# Mutating a nanobody against a hydrogenase maturation protease

The target is a hydrogenase maturation protease from a Saprospiraceae bacterium.

Target sequence: MSDILLIGIGNISRGDDGIGWLFADEMELYFGQSVTVQKEFQLVVEDALKITEYDTVIFVDASENKLENGFEFRKVEAPHVIKTEFTSHAQTPENIIFLASDLFQNKNDAYLMEISGQDWELGEDLSEYGRQNLHHAMMFLKKWLVENMNLQLSAISESG

Starting nanobody, numbered sequentially along the chain: DVQLVESGGGLVQAGGSLRVSCAASGRFLSSLDTGWFRQAPGKEREFVAAISWNGDSTYYADSVKGRFTISRDSAKNTVYLQMNSLKPEDTAVYYCAAVLFLYPEYLPRPNGWAYWGQGTQVTVSS

A model of the two together, with the target as the first chain:
């Protein structure tokens, strides 16, 4: 049985920076019986231990970059050289994977979903651009999980 | 955190009209697709109507089409269900529901909706 952790990252009070959390909520709706979902303001070094409990980790974050299709989904590899400062402050997904490998011999698969936003001001709503990109990314990941992880949609495949 | 509060239920005679409201509070309110379900005693919760976040798309169960109208007031973060030509079989608790992305093929499935209100009773006397 493959254990999957999805981590939505961002600040829900800053417009499109809330994309990761909204993504996580929607994923819990569709895959909550098969995917463990967590929401974080930012990744911290302590996450390196947490991810060792899972076979697959998916990080979801908003991007300031205008990605070609509004999002990008890629495998995360440990960096050859650590590029983080020695702080407990925000970490990249690559650094978390490196720390998990270095400290705990972690060998799970990790992926990053980056979703383009354009509005980062104080506020609780998504821009139309950010919402559309979130939707396209969600459609992609739902298909990817069904095809690559043999998962069933929880909300759609209700057995009760 | 999203909270939905229904209001406007009550007792009405058959053939009458009633409007129920769903007021939303919390985060991302203008990004949510919203809908109405109802549950009569001893029956399953059933889909009634839905409206997209921007108001461009509306959906209705066959049993209410032509009699019920869903609308939204984005400034008030409120969705309305205008129920005309009411019948005794419309008697139910009406629940507001919301989700970030509504897929039409999943409209009738309560588990496809992330947020739920507490419900408001509508009773149609013969």
């Amino acid at each position: 049985m493959s254990d999957i952790l999805l981590i939505g990252i961002g600040n829900i009070s800053r417009g499109d920076d809330g994309i990761g959390w909204l993504f996580a909520d929607e994923m819990e709706l569709y895959f909550g019986q098969s995917v463990t979902v967590q929401k974080e303001f930012q990744l911290v070094v302590e996450d390196a231990l947490k991810i060792t409990e899972y076979d697959t980790v998916i990080f979801v974050d908003a991007s300031e970059n205008k990605l070609e299709n509004g999002f990008e989904f890629r495998k995360v590899e440990a960096p050859h050289v650590i590029k983080t400062e020695f702080t407990s402050h925000a970490q990249t997904p690559e650094n978390i994977i490196f720390l998990a490998s270095d400290l705990f011999q972690n060998k799970n698969d990790a992926y990053l979903m980056e979703i383009s936003g354009q509005d980062w001001e104080l506020g609780e709503d998504l821009s139309e651009y950010g919402r559309q990109n979130l939707h396209h990314a969600m459609m992609f990941l739902k298909k990817w999980l069904v095809e690559n992880m043999n998962l069933q949609l929880s909300a759609i495949s209700e057995s009760g | 955190d999203v909270q939905l509060v229904e209001s406007g239920g009550g007792l009405v005679q058959a053939g009458g009209s009633l409007r129920v409201s769903c007021a939303a509070s919390g985060r991302f309110l203008s990004s949510l697709d919203t809908g109405w379900f109802r549950q009569a005693p001893g029956k399953e919760r059933e889909f009634v109507a839905a409206i997209s976040w921007n108001g461009d798309s509306t959906y209705y169960a066959d049993s209410v089409k032509g009699r019920f109208t869903i609308s939204r007031d984005s400034a008030k973060n409120t969705v309305y269900l205008q129920m005309n030509s009411l019948k005794p079989e419309d008697t139910a608790v009406y629940y507001c529901a919301a989700v970030l992305f509504l897929y039409p093929e999943y409209l009738p499935r309560p588990n496809g909706w992330a947020y739920w209100g507490q419900g408001t009773q509508v009773t149609v006397s013969s």

All structures and effects on binding here are a prediction model's presumably reasonable guesses, not measurements.

## The CDR loops and the target's helices

Design 1 makes G112V in CDR3 and is predicted to bind about as well as the starting nanobody, our initial reference. Glycine grazes target L29 and A155. Valine rests more fully against A155, but binder F28 loses its contact with target G18. The mutation is not kept.

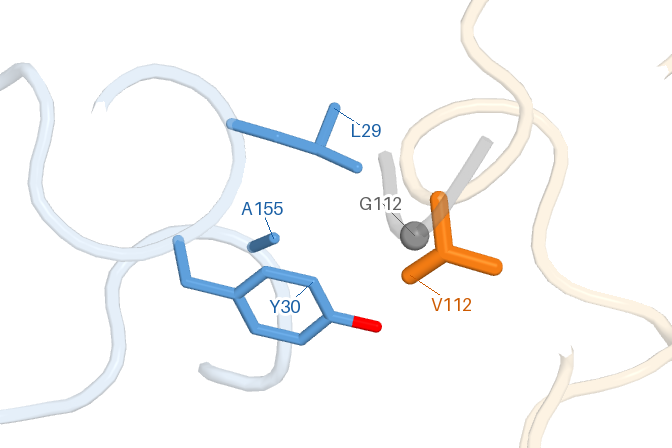
G112V beside target L29, Y30 and A155, with the old side chain in gray, the new one in orange and target residues in blue. Each close-up shows one of several predicted models, with close polar atoms joined by dashes; the text goes by what most predictions agree on, which may be fewer bonds.

Design 2, W53L+L100N, is a far poorer predicted binder. In the reference, W53 of CDR2 lies against target E128 and R131. L100 of CDR3 nestles among target L22, E26 and L134, its backbone hydrogen-bonding to E26 and R131. The mutant cannot be placed reliably. A polar asparagine may suit the leucine-lined site badly, but losing the tryptophan ring could also matter.

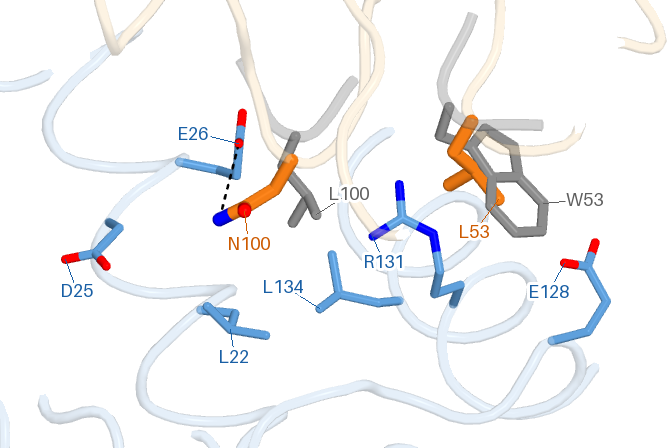
W53L+L100N with target L22, E26, E128, R131 and L134.

Design 3 carries S31T+D33Y in CDR1 and is a much poorer predicted binder. Both original residues engage target R131, S31 through a backbone hydrogen bond and D33 through a salt bridge. The new contacts are uncertain. Tyrosine cannot supply the negative charge, a plausible cost that is inseparable here from the effect of threonine.

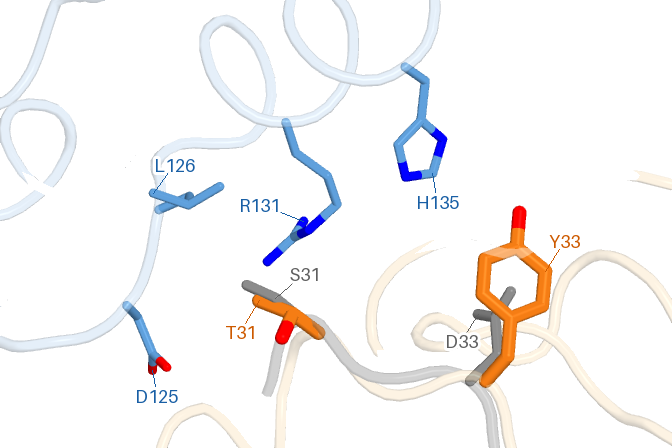
S31T+D33Y with target D125, L126, R131 and H135.

Design 4, L29H in CDR1, is a comparable predicted binder and is set aside. Leucine makes a backbone hydrogen bond to target D125, whereas histidine only brushes that residue, suggesting that this bond is dispensable.

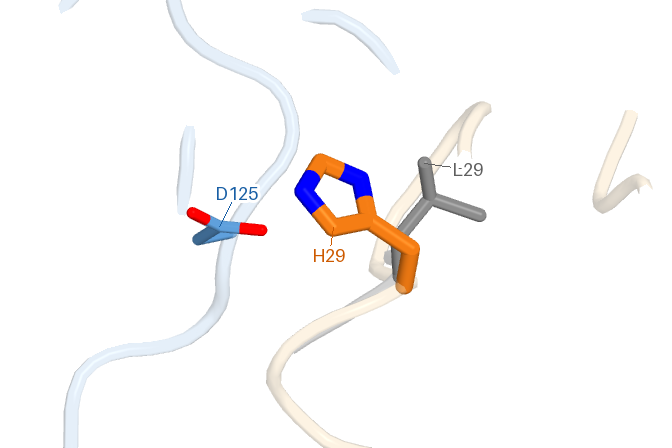
L29H next to target D125.

With S31H+V99G, design 5 is a far poorer predicted binder. Binder S31 normally bonds to target R131, while V99 of CDR3 only skims target L29 and E26. No trustworthy complex emerges. Histidine may crowd its site, or glycine may make CDR3 too flexible.

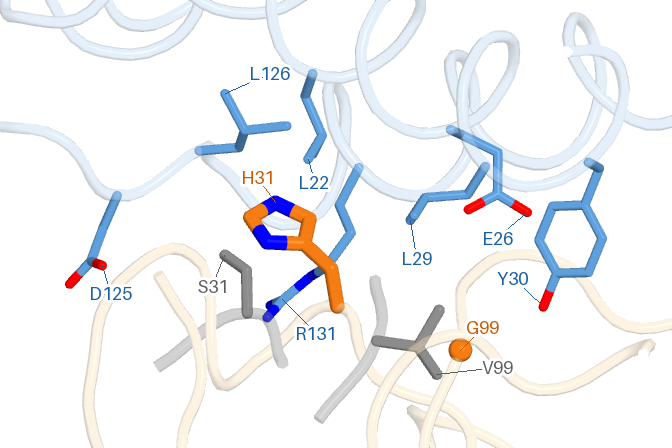
S31H+V99G with target E26, L29, D125 and R131.

Design 6 combines S31T+L100F and is a poorer predicted binder. Its placement is too uncertain to show whether the bonds to target R131 survive. Phenylalanine stays hydrophobic but may fit between target L22 and L134 less well than leucine. S31T, shared with design 3, could equally be responsible.

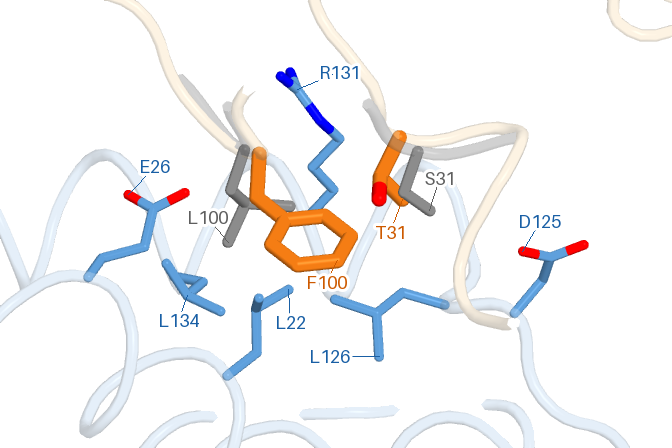
S31T+L100F with target L22, E26, D125, R131 and L134.

Y106R in CDR3 leaves design 7 about level with the reference as a predicted binder. Tyrosine contacts target I156; arginine instead forms a salt bridge with target E26 and leans on Y30. Meanwhile, binder R27 loses target I12. The gains and losses appear to cancel, and Y106 stays.

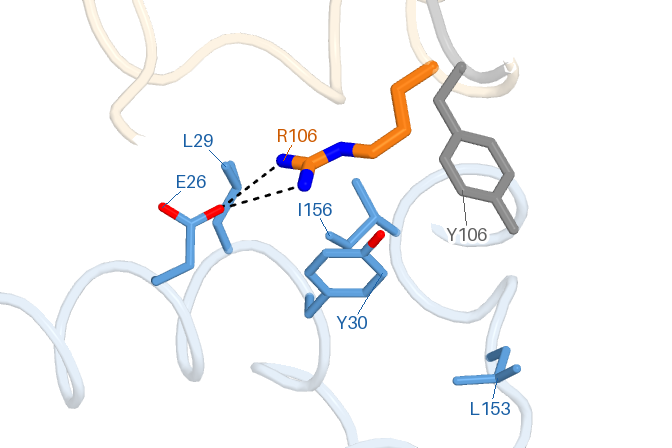
Y106R with target E26, Y30 and I156.

Design 8, L100Q+Y115S in CDR3, is a much poorer predicted binder, with no dependable bound structure. Binder Y115 has only glancing contact with target D25, whereas L100 sits against target L22 and L134. A polar amide at position 100 is again suspect, as in design 2, though neither design isolates it.

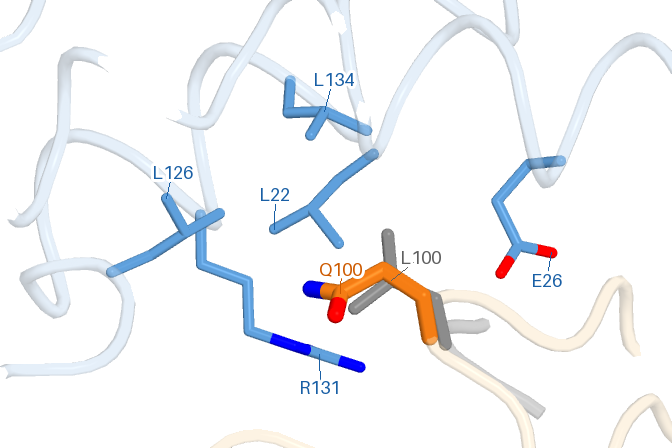
L100Q among target L22, E26, R131 and L134.

In design 9, S31Y+Y106L gives a far poorer predicted binder. The original residues contact target R131 and I156, respectively, and their replacements cannot be located with confidence. Since position 106 tolerates arginine, a bulky ring replacing the small S31 seems the likelier problem.

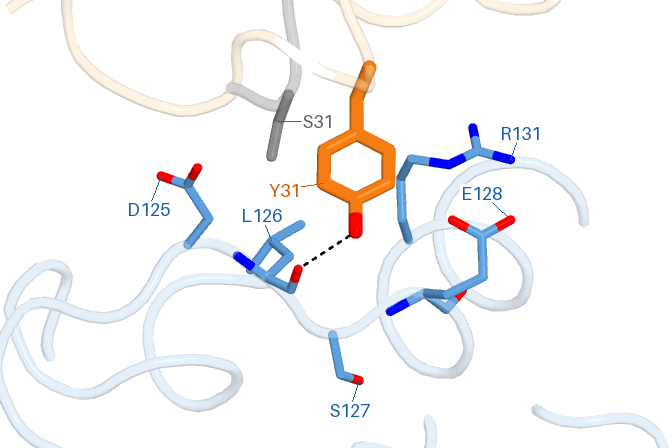
S31Y with target D125, L126, E128 and R131.

## CDR1 at the target's loops, and the CDR3 edge

Design 10 introduces F28Y in CDR1 and is a better predicted binder. Phenylalanine sits among target I12, G18, L22, E124, D125 and L126. Tyrosine retains much of that packing and adds hydrogen bonds to the target backbone at I12, G15 and G18, although the E124 contacts drop out of this model. The added hydroxyl probably satisfies polar backbone groups at the edge of a partly hydrophobic pocket. This design becomes the reference.

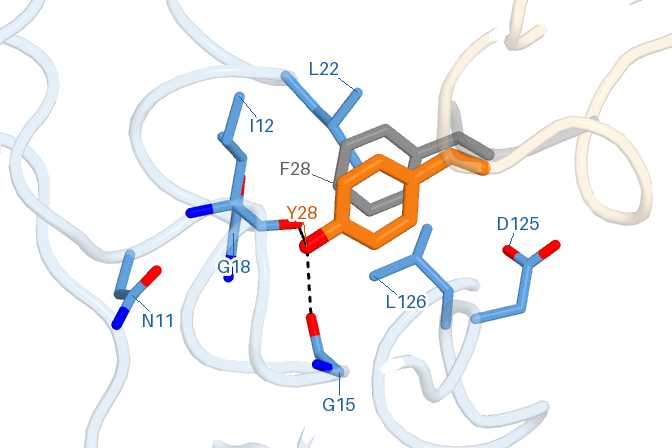
F28Y with target I12, G15, G18, L22, D125 and L126.

Design 11 adds S31E+N111Y and is a far poorer predicted binder. In the new reference, binder S31 hydrogen-bonds to target D125 as well as R131, while N111 of CDR3 lightly meets target L29, A155, S157 and E158. The mutant has no reliable placement. Glutamate may be repelled by D125, though the larger residue at 111 could contribute.

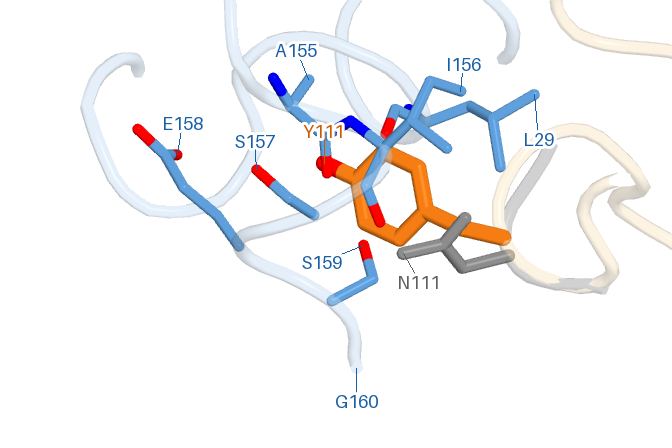
N111Y laid onto the earlier design's pose, near target L29, A155, S157 and E158.

Y28E+N111G makes design 12 a much poorer predicted binder, and its contacts remain unresolved. Binder N111 has little target contact to lose, but Y28 has a great deal. Replacing its ring with a charge beside target I12, L22 and L126 is the more likely cause.

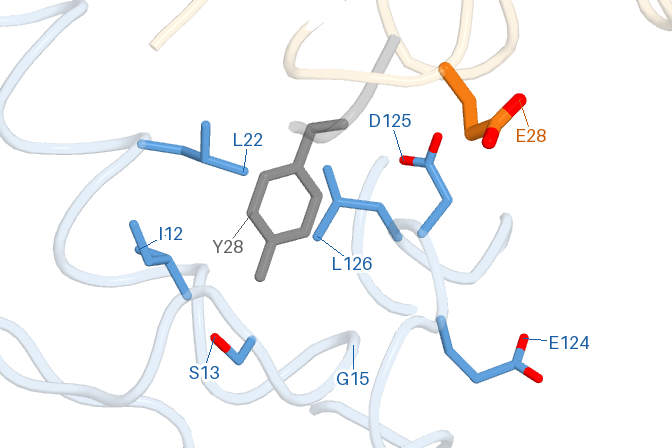
Y28E overlaid on the earlier design's pose, with target I12, G15, L22 and L126.

Design 13 carries Y28K alone and is a far poorer predicted binder. No convincing complex forms in the model, even with acidic target E124 and D125 nearby to pair with lysine. Together with the results for phenylalanine, tyrosine and glutamate, this suggests that the pocket prefers an aromatic ring to either charge. Y28 stays.

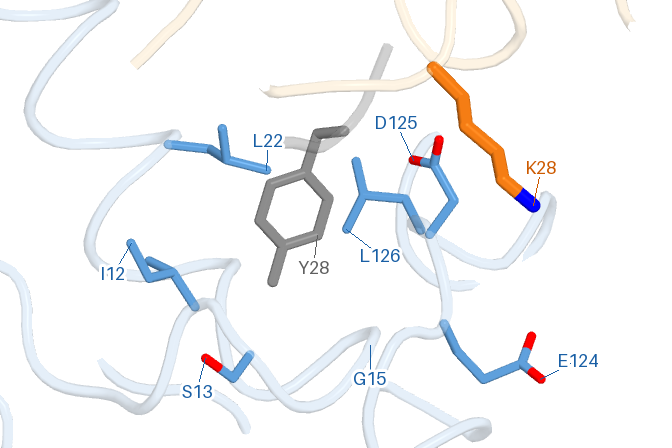
Y28K overlaid on the earlier design's pose, with target I12, L22, E124 and D125.

## CDR2 and CDR3 along the helical face

Design 14, W53Y+L102I, is a better predicted binder and becomes the reference. Like tryptophan, Y53 lies against target E128 and R131, but it also hydrogen-bonds to E128. Binder position 102, in CDR3, has no steady target contact before or after, and binder R109 stops resting on target I156. The new bond is a plausible explanation, although isoleucine could help by shaping the loop.

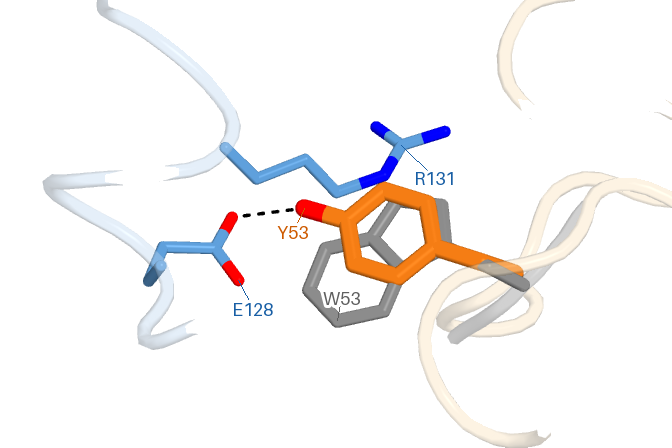
W53Y beside target E128 and R131.

Adding F101V+Y103L in CDR3 makes design 15 a better predicted binder than that reference. F101 contacts target R131, L134 and H135; the smaller valine keeps H135 and makes backbone hydrogen bonds to target E26 and Y30. Y103 contacts target Y30 and H135; leucine keeps Y30 and trades H135 for M139 and K142. Elsewhere, binder L100 picks up target L22 and binder E105 gains a salt bridge with target K142, while binder S31 loses target L126. Smaller side chains may let the loop settle more closely against the helices, but neither mutation can be credited alone. Both are kept.

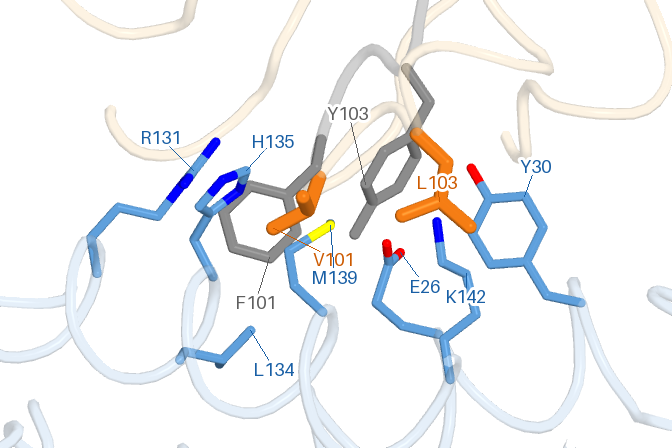
F101V+Y103L with target E26, Y30, H135, M139 and K142.

## The whole interface

Design 15 is the best overall, carrying F28Y+W53Y+F101V+L102I+Y103L. It is a far better predicted binder than the starting nanobody, and its interface is modelled with moderate confidence.

Final sequence: DVQLVESGGGLVQAGGSLRVSCAASGRYLSSLDTGWFRQAPGKEREFVAAISYNGDSTYYADSVKGRFTISRDSAKNTVYLQMNSLKPEDTAVYYCAAVLVILPEYLPRPNGWAYWGQGTQVTVSS

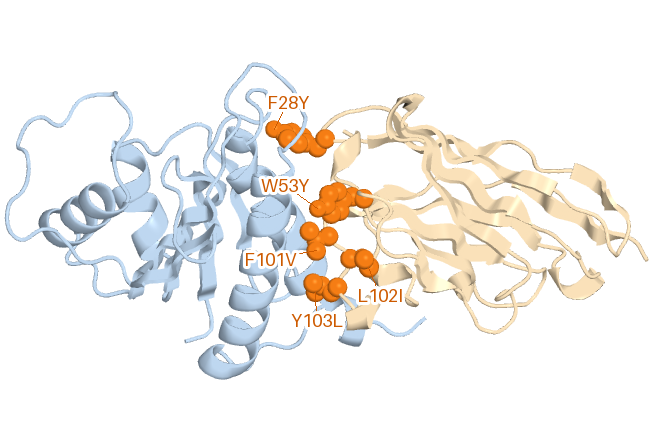
The final complex, with the target in pale blue, the binder in pale orange and side chains that differ from the start as orange spheres.

The predictions most clearly favor an aromatic residue at binder position 28, preferably tyrosine, whose ring meets target I12, L22 and L126 while its hydroxyl can bond to the backbone. Around target D125, E128 and R131, they favor retaining small, polar S31 and acidic D33, with tyrosine at 53. In CDR3, they favor L100 against target L22 and L134, followed by aliphatic residues at 101 to 103, with E105 pairing with target K142. Apart from position 28, these preferences rest on paired mutations and modelled contacts, so they are less certain.

The predictions argue against a charge at binder position 28 and, more tentatively, against enlarging S31, removing the charge of D33, or making L100 polar or aromatic. The single mutations at binder positions 29, 106 and 112 change little: even a new salt bridge need not improve predicted binding when other contacts are lost.